# Mutating a minibinder against a Caldilineaceae glutaredoxin

The target is a glutaredoxin family protein from Caldilineaceae.

Target sequence: MTEPTIVIYTTTLCPDCWRVKSVLAKLGMAYGEVDILKDPEGGEEMVRRSGQRHVPTLVLPDGSVLVEPDNLTLLEAIAPLLT

Starting binder: GDGADVSEAEVRRVLKGKKRKQRRFARDLKRILRPIYGDLAENPIDKVLRIIDENDDTDANLEVIVQQHRAVQDDPDLRRAFNRAMRAVAAAND

Predicted structure:
């Protein structure tokens, strides 16, 4: 059984994706990555869950979805998951 | 044929200080990726184009493109697209 993790829909080309992953890494947060260009089914799931074709899109363990969050929005949303 | 990798130094040499070439590179990369990946490739490149269009600091814009270069090294399909866009910009002598 994997631990509950944040899932991030990303591409390697995306500056905002690098930023979000850097924030998560600095906080020691585990996250799974779905590369929407390598995984077309994952890309379609992202669109179904968010309504948009935008990266980064995060799905939190409680099922909530963040689309292109700025750092404050991201930190507020993940604060309950810290410690 | 075109399997020679584009080095980070070449990316910098071609694009440093050249806002028009930086923009052309991003537009060419988007054009190259669209038939392969469809609309899903557009958003990430449109973010880069917006950065270039809104930011007069061409050194900062170059660093975004250099980060893309580093990020695609482990992805052969994206690396080939990046290389193709770089070669097109380098060959276009202004």
């Amino acid at each position: 059984m994997t631990e509950p993790t944040i899932v991030i829909y990303t591409t390697t080309l995306c500056p905002d994706c690098w930023r979000v992953k850097s924030v998560l890494a600095k906080l020691g947060m585990a996250y799974g990555e779905v590369d929407i260009l390598k995984d077309p089914e994952g890309g379609e799931e992202m669109v179904r869950r968010s309504g948009q074709r935008h990266v980064p899109t995060l799905v939190l363990p409680d099922g909530s979805v963040l689309v292109e969050p700025d750092n404050l929005t991201l930190l507020e949303a993940i604060a309950p998951l810290l410690t | 044929g075109d399997g020679a990798d584009v080095s980070e130094a070449e990316v910098r040499r071609v694009l440093k200080g050249k806002k028009r070439k930086q923009r052309r590179f991003a537009r060419d990369l988007k054009r190259i990726l669209r038939p392969i990946y469809g609309d899903l490739a557009e958003n990430p490149i449109d973010k880069v184009l917006r950065i270039i269009d809104e930011n007069d600091d061409t050194d900062a814009n170059l660093e975004v493109i250099v980060q893309q270069h580093r990020a695609v090294q482990d992805d052969p399909d994206l690396r080939r697209a990046f290389n193709r866009a770089m070669r097109a910009v380098a060959a276009a002598n202004d």

Every structure and every effect on binding described here was computed, not measured in an experiment.

Design 1. The predicted verdict on Lys47 to Arg and Asp75 to Lys in the binder: binding worsened. On the binder's third helix, Lys47 had touched the target's Cys14 and formed salt bridges to Asp16 and Glu68, whereas Arg reached only Asp16. Asp75, in a loop, had paired with the target's Lys38, and the new Lys lay against Thr12 instead. Each mutation gave up a charge pair, so either could be responsible. The starting binder remained the parent.

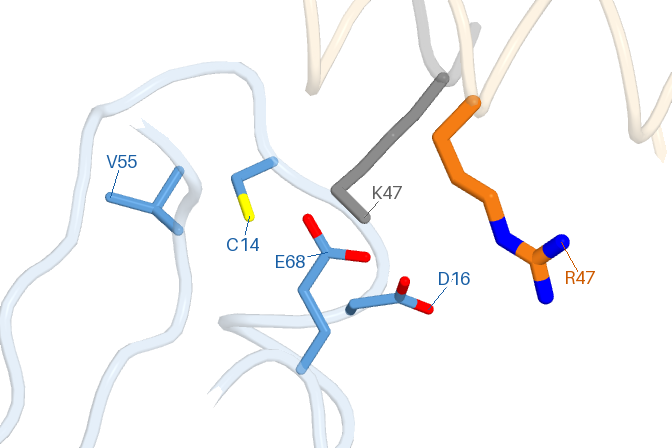
Lys47 to Arg near the target's Cys14, Asp16, Val55 and Glu68, with the old side chain gray, the new one orange and target residues blue. Throughout, dashed lines are the polar contacts of just the one model drawn; the text follows the consensus of the predictions, so the two can differ.

Design 2. Leu33 to Phe with Asp75 to Gly: a far worse predicted binder. Leu33, on the second helix, had only grazed the target's Leu13, and Gly has no side chain to pair with Lys38. The complex could not be modelled reliably, so contacts cannot explain the drop. Neither mutation was kept.

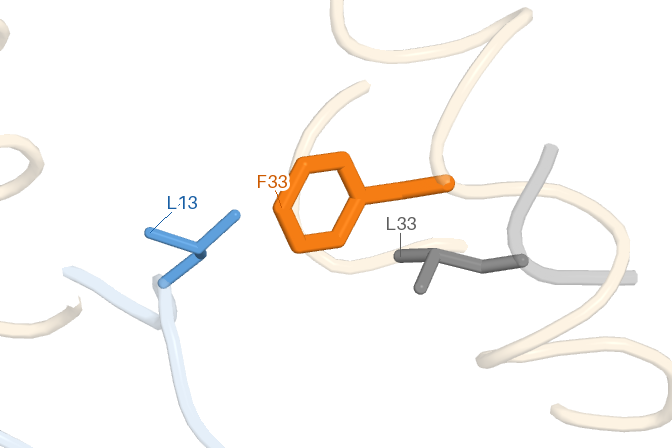
Leu33 to Phe beside the target's Leu13.

Design 3. The variant with Tyr37 to Leu and Ala41 to Met was predicted to bind less strongly than the parent. The binder's new Leu still rested on the target's Leu37, as Tyr had, and Met41 reached Thr11, Leu13 and Leu37, where Ala had hardly made contact. The binder's Asp75, however, stopped packing against Lys38. The added contacts make this result hard to explain, and the parent stayed.

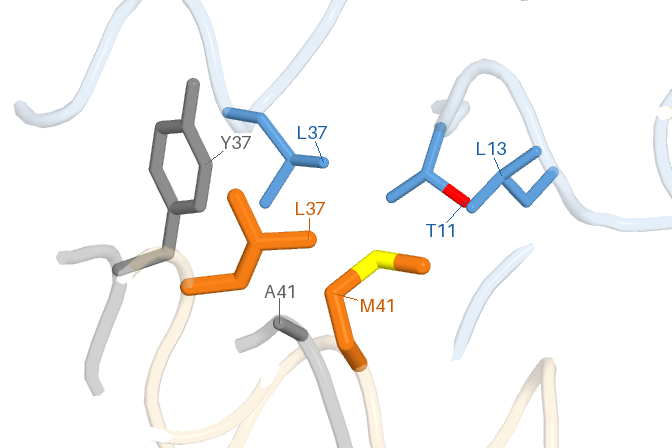
Ala41 to Met and Tyr37 to Leu, with the target's Thr11, Leu13 and Leu37.

Design 4. Tyr37 to Leu, this time with Ile51 to Met, sharply reduced predicted affinity. In the parent, these residues covered the target's Leu37 and Pro15, respectively. The variant had no trustworthy bound structure, and it was dropped. Both designs lacking Tyr37 fared poorly, hinting that its broad ring matters, though it was never changed alone.

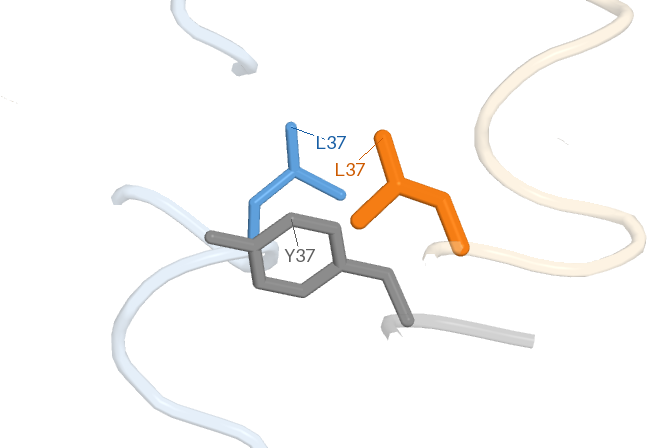
Tyr37 to Leu next to the target's Leu37.

Design 5. With Leu40 to Phe and Gln67 to Arg, predicted affinity rose. Leu40, on the third helix, had touched the target's Ile36 and Arg53. Phe kept both and extended to Gly43, Met46 and Val47 on a target helix, a largely nonpolar patch that suits an aromatic ring. Arg67 lay on the target's Trp18 as Gln had, and the binder's Asn43 gained a hydrogen bond to Glu68. Fuller packing by Phe is a plausible cause, though Arg may have contributed. This became the parent.

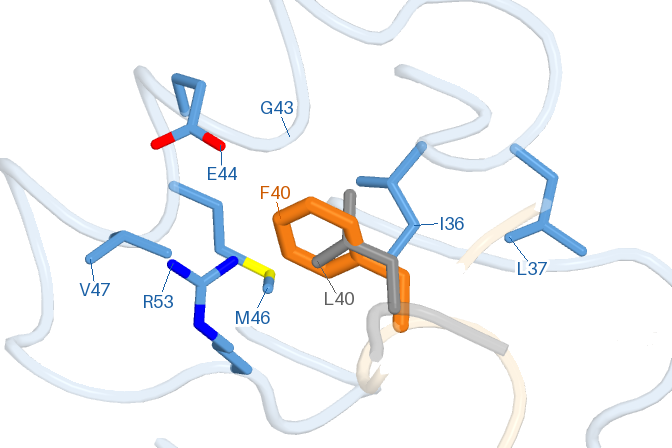
Leu40 to Phe among the target's Ile36, Gly43, Met46, Val47 and Arg53.

Design 6. For Asp39 to Glu and Asn43 to Gln, the computed verdict was improved binding. Each mutation lengthened a third-helix side chain by one carbon. Glu39 stayed against the target's Arg53 and added a hydrogen bond to His54. Gln43 did what Asn had done, packing against His54 and hydrogen bonding to Glu68 and the Val55 backbone. The binder's Lys47 also bonded to that backbone, while leaving Cys14. The extra reach may fit these target loops better. Both mutations were carried forward.

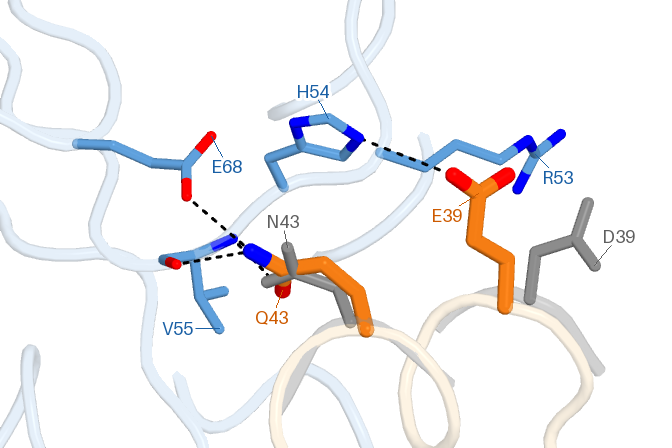
Asn43 to Gln and Asp39 to Glu, with the target's Arg53, His54, Val55 and Glu68.

Design 7. Asp5 to Ser with Ala71 to Asn: a better predicted binder. Position 5, in a loop, made no lasting contact with the target before or after. On the fourth helix, Ala71 had simply rested on the target's Thr12, while the amide of Asn added a hydrogen bond to its backbone. That bond is the likelier explanation, although an indirect effect of Ser5 cannot be excluded. This design became the parent.

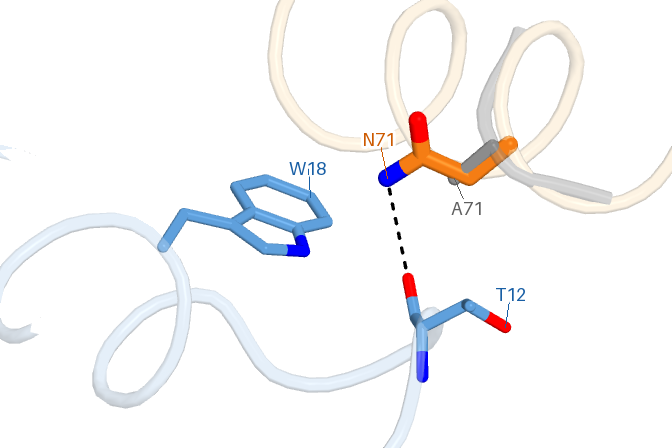
Ala71 to Asn near the target's Thr12 and Trp18.

Design 8. With Phe40 to Leu and Arg67 to Lys, the binder was expected to hold the target far less strongly than the parent did. Leu fell back to Ile36 and Arg53, leaving the target's Gly43, Met46 and Val47 uncovered, while Lys67 still touched Trp18. This mirrors design 5 and supports a role for the ring, but position 67 changed both times too. Phe40 and Arg67 stayed.

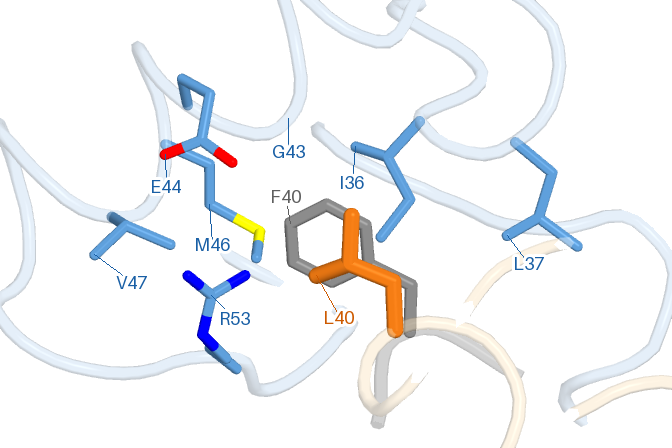
Phe40 to Leu among the target's Ile36, Gly43, Met46, Val47 and Arg53.

Design 9. The mutations Val48 to Ile and Ile51 to Met lowered predicted affinity. Both original third-helix residues sat against the target's Pro15. Ile48 held on, but Met51 made no stable contact. The binder's Val64 picked up Pro15, while Asn71 lost Thr12 and Lys47 stopped packing against Asp16. The altered shapes may have shifted how the binder sat. The parent was retained.

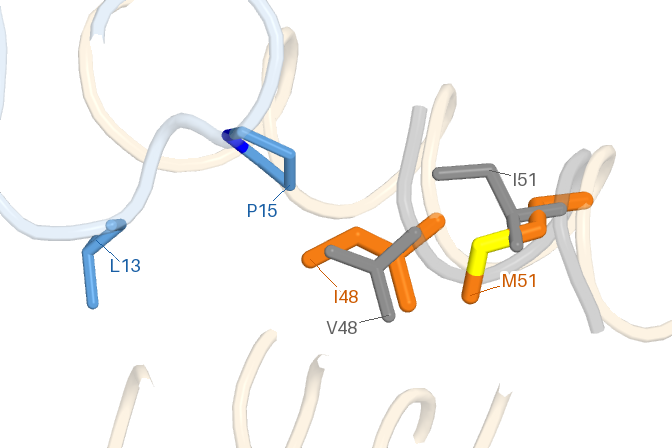
Val48 to Ile and Ile51 to Met near the target's Leu13 and Pro15.

Design 10. Under Gln43 to Glu and Asn71 to Lys, computed affinity fell steeply. Glu43 hydrogen bonded to the target's His54 but lost the bonds to Glu68 and the Val55 backbone. Unlike an amide, a carboxylate cannot donate a hydrogen bond, and this one placed a negative charge close to the target's Glu68. Lys71 left Thr12 for Trp18, giving up another backbone bond. Both changes probably hurt, and neither was kept.

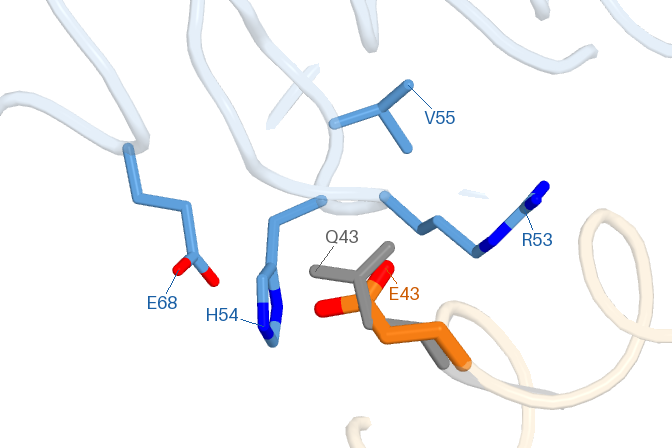
Gln43 to Glu with the target's Arg53, His54, Val55 and Glu68.

Design 11. The prediction for Gln43 to Ile and Lys47 to Gln was much weaker binding. In the parent, both residues bonded to the target's Glu68 and Val55 backbone, and Lys47 also paired with Asp16. An Ile side chain cannot hydrogen bond, and Gln carries no charge. No dependable bound structure emerged, so the loss of this polar network is an inference from chemistry. The parent stood.

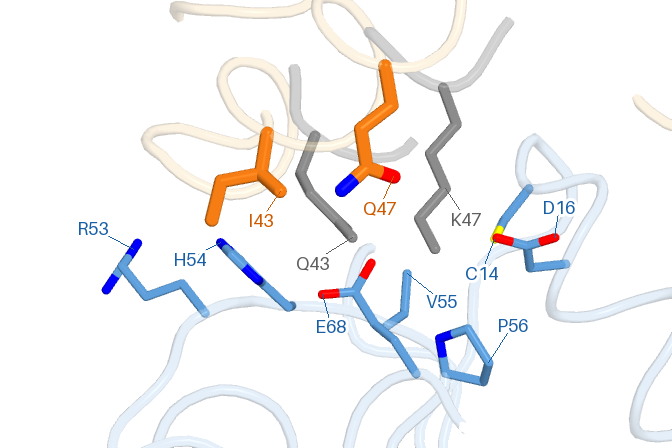
Lys47 to Gln and Gln43 to Ile, laid onto the parent's pose near the target's Asp16, His54, Val55 and Glu68.

Design 12. Arg67 to Ile with Gln68 to Ser: a much poorer binder by prediction. On the fourth helix, Ile67 still met the target's Trp18. The binder's Gln68 had packed against Leu13 and Trp18 and bonded to the Leu13 backbone, but the short Ser only brushed them. Some third-helix packing against Leu13, Pro15 and Asp16 also disappeared, despite new contacts from the binder's Val72 and Leu78. Lost bulk at 68 may have loosened the fit. The design was discarded.

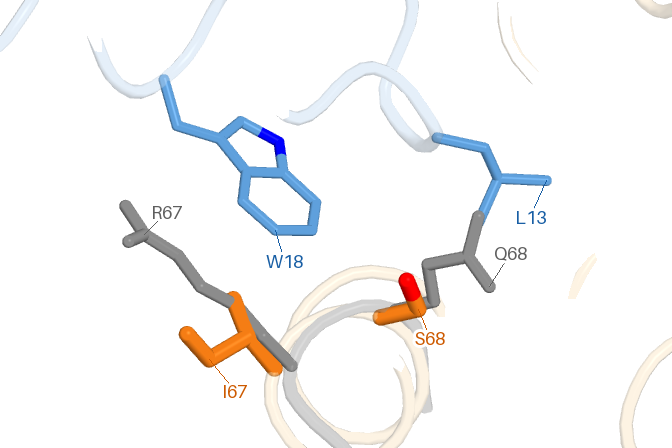
Gln68 to Ser and Arg67 to Ile beside the target's Leu13 and Trp18.

Design 13. The variant carrying Pro44 to Ser and Ile51 to Val was modelled as binding far less strongly than the parent. The binder's Pro44 had nestled against the target's Leu13, Cys14 and Val55. Ser gained a hydrogen bond to Thr11 but lost Val55, and the shorter Val51 no longer held Pro15. The binder's Gln43 also lost its bond to Glu68. A new polar contact apparently could not make up for these losses, and the parent stayed.

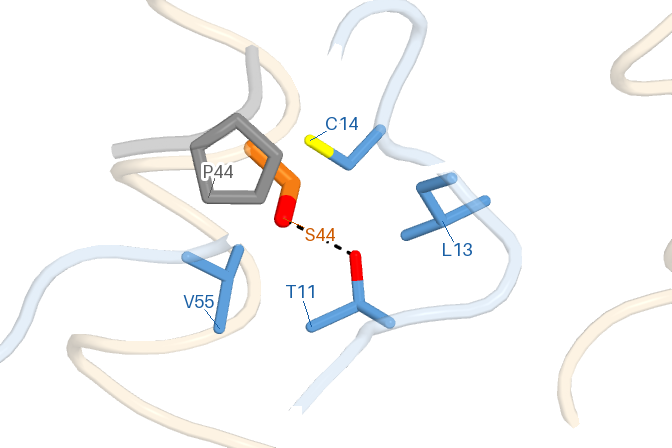
Pro44 to Ser among the target's Thr11, Leu13, Cys14 and Val55.

Design 14. Leu33 to Met and Gln43 to Ala together cut predicted affinity substantially. Met33 made fuller contact with the target's Leu13 than Leu had, but Ala43 was too small to engage His54, Val55 or Glu68. The binder's Pro44 also came away from Val55. As in designs 10 and 11, removing the amide at 43 accompanied a large drop. Neither mutation was adopted.

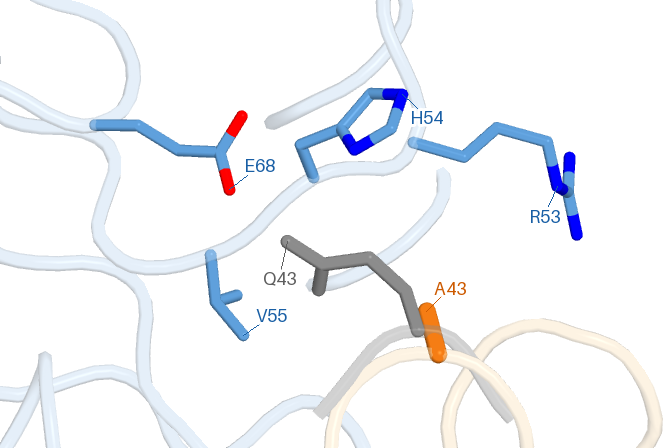
Gln43 to Ala with the target's Arg53, His54, Val55 and Glu68.

Design 15. With Glu39 to Asp and Gln68 to Met, predicted affinity hardly moved. Asp39 kept the salt bridge that Glu made with the target's Arg53 but lost the hydrogen bond to His54. Met68 packed against Leu13 and Trp18 without the backbone bond that Gln had made. Unless opposing effects cancelled, charge at 39 and bulk at 68 seem to matter more than those hydrogen bonds. The parent was unchanged.

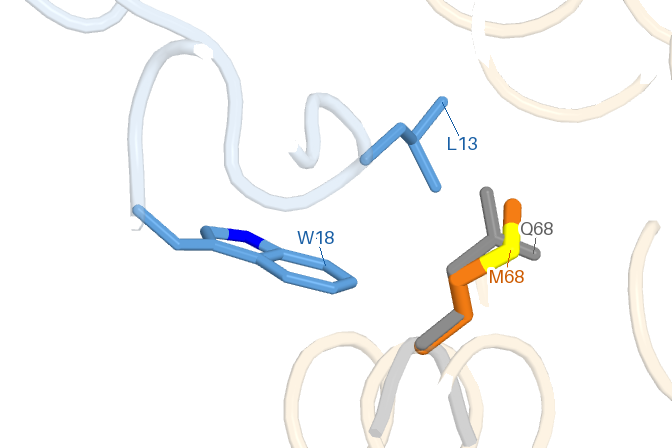
Gln68 to Met beside the target's Leu13 and Trp18.

Design 16. The computed verdict on Glu39 to Ala and Asp75 to Gly: binding worsened greatly. Ala39 still touched the target's Arg53 but offered no salt bridge and no hydrogen bond to His54. Gly75 lost contact with Lys38. Each mutation removed an acid facing a basic target residue, and their shares of the loss cannot be separated. Neither was kept.

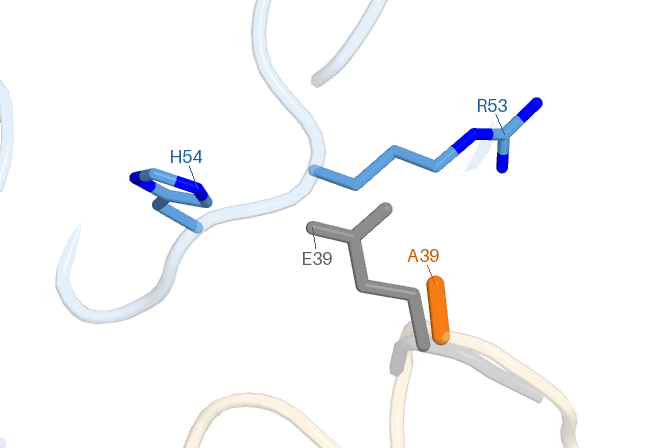
Glu39 to Ala near the target's Arg53 and His54.

The best binder overall was design 7, with a confidently modelled interface and far stronger predicted binding than the start. It carried Asp5 to Ser, Asp39 to Glu, Leu40 to Phe, Asn43 to Gln, Gln67 to Arg and Ala71 to Asn.

Final binder: GDGASVSEAEVRRVLKGKKRKQRRFARDLKRILRPIYGEFAEQPIDKVLRIIDENDDTDANLEVIVRQHRNVQDDPDLRRAFNRAMRAVAAAND

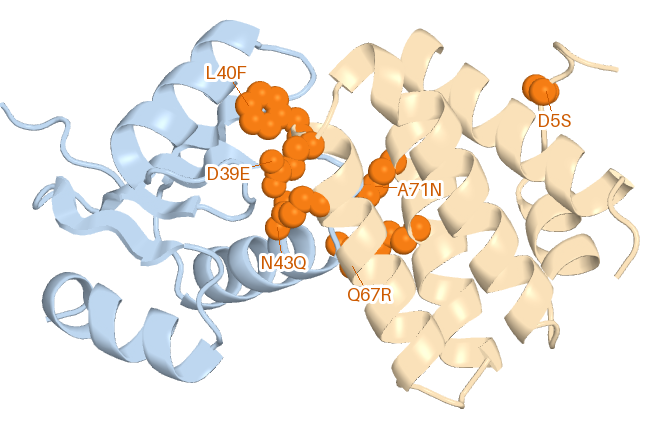
The final complex, with the target pale blue, the binder pale orange and side chains that differ from the start as orange spheres.

Because mutations came in pairs, the preferences at single positions remain inferences. On the binder's third helix, the predictions favor an acid at 39 facing the target's Arg53 and an aromatic ring at 40 covering Ile36, Gly43, Met46 and Val47. They favor a neutral amide at 43 for His54, Val55 and Glu68, and Lys at 47 to bridge Asp16 and Glu68. Nonpolar packing completes this face, with Pro44 and Ile45 against the target's Leu13, and Val48 and Ile51 against Pro15.

On the fourth helix, the predictions favor Arg67 over the target's Trp18, a long side chain such as Gln or Met at 68 against Leu13 and Trp18, and Asn71 bonded to the Thr12 backbone. At the edges, they support keeping the binder's Tyr37 on the target's Leu37 and Asp75 near Lys38. They argue against placing an acid beside the target's Glu68, stripping the binder's charges at 39, 47 or 75, and shrinking the side chains at 40, 43, 51 or 68.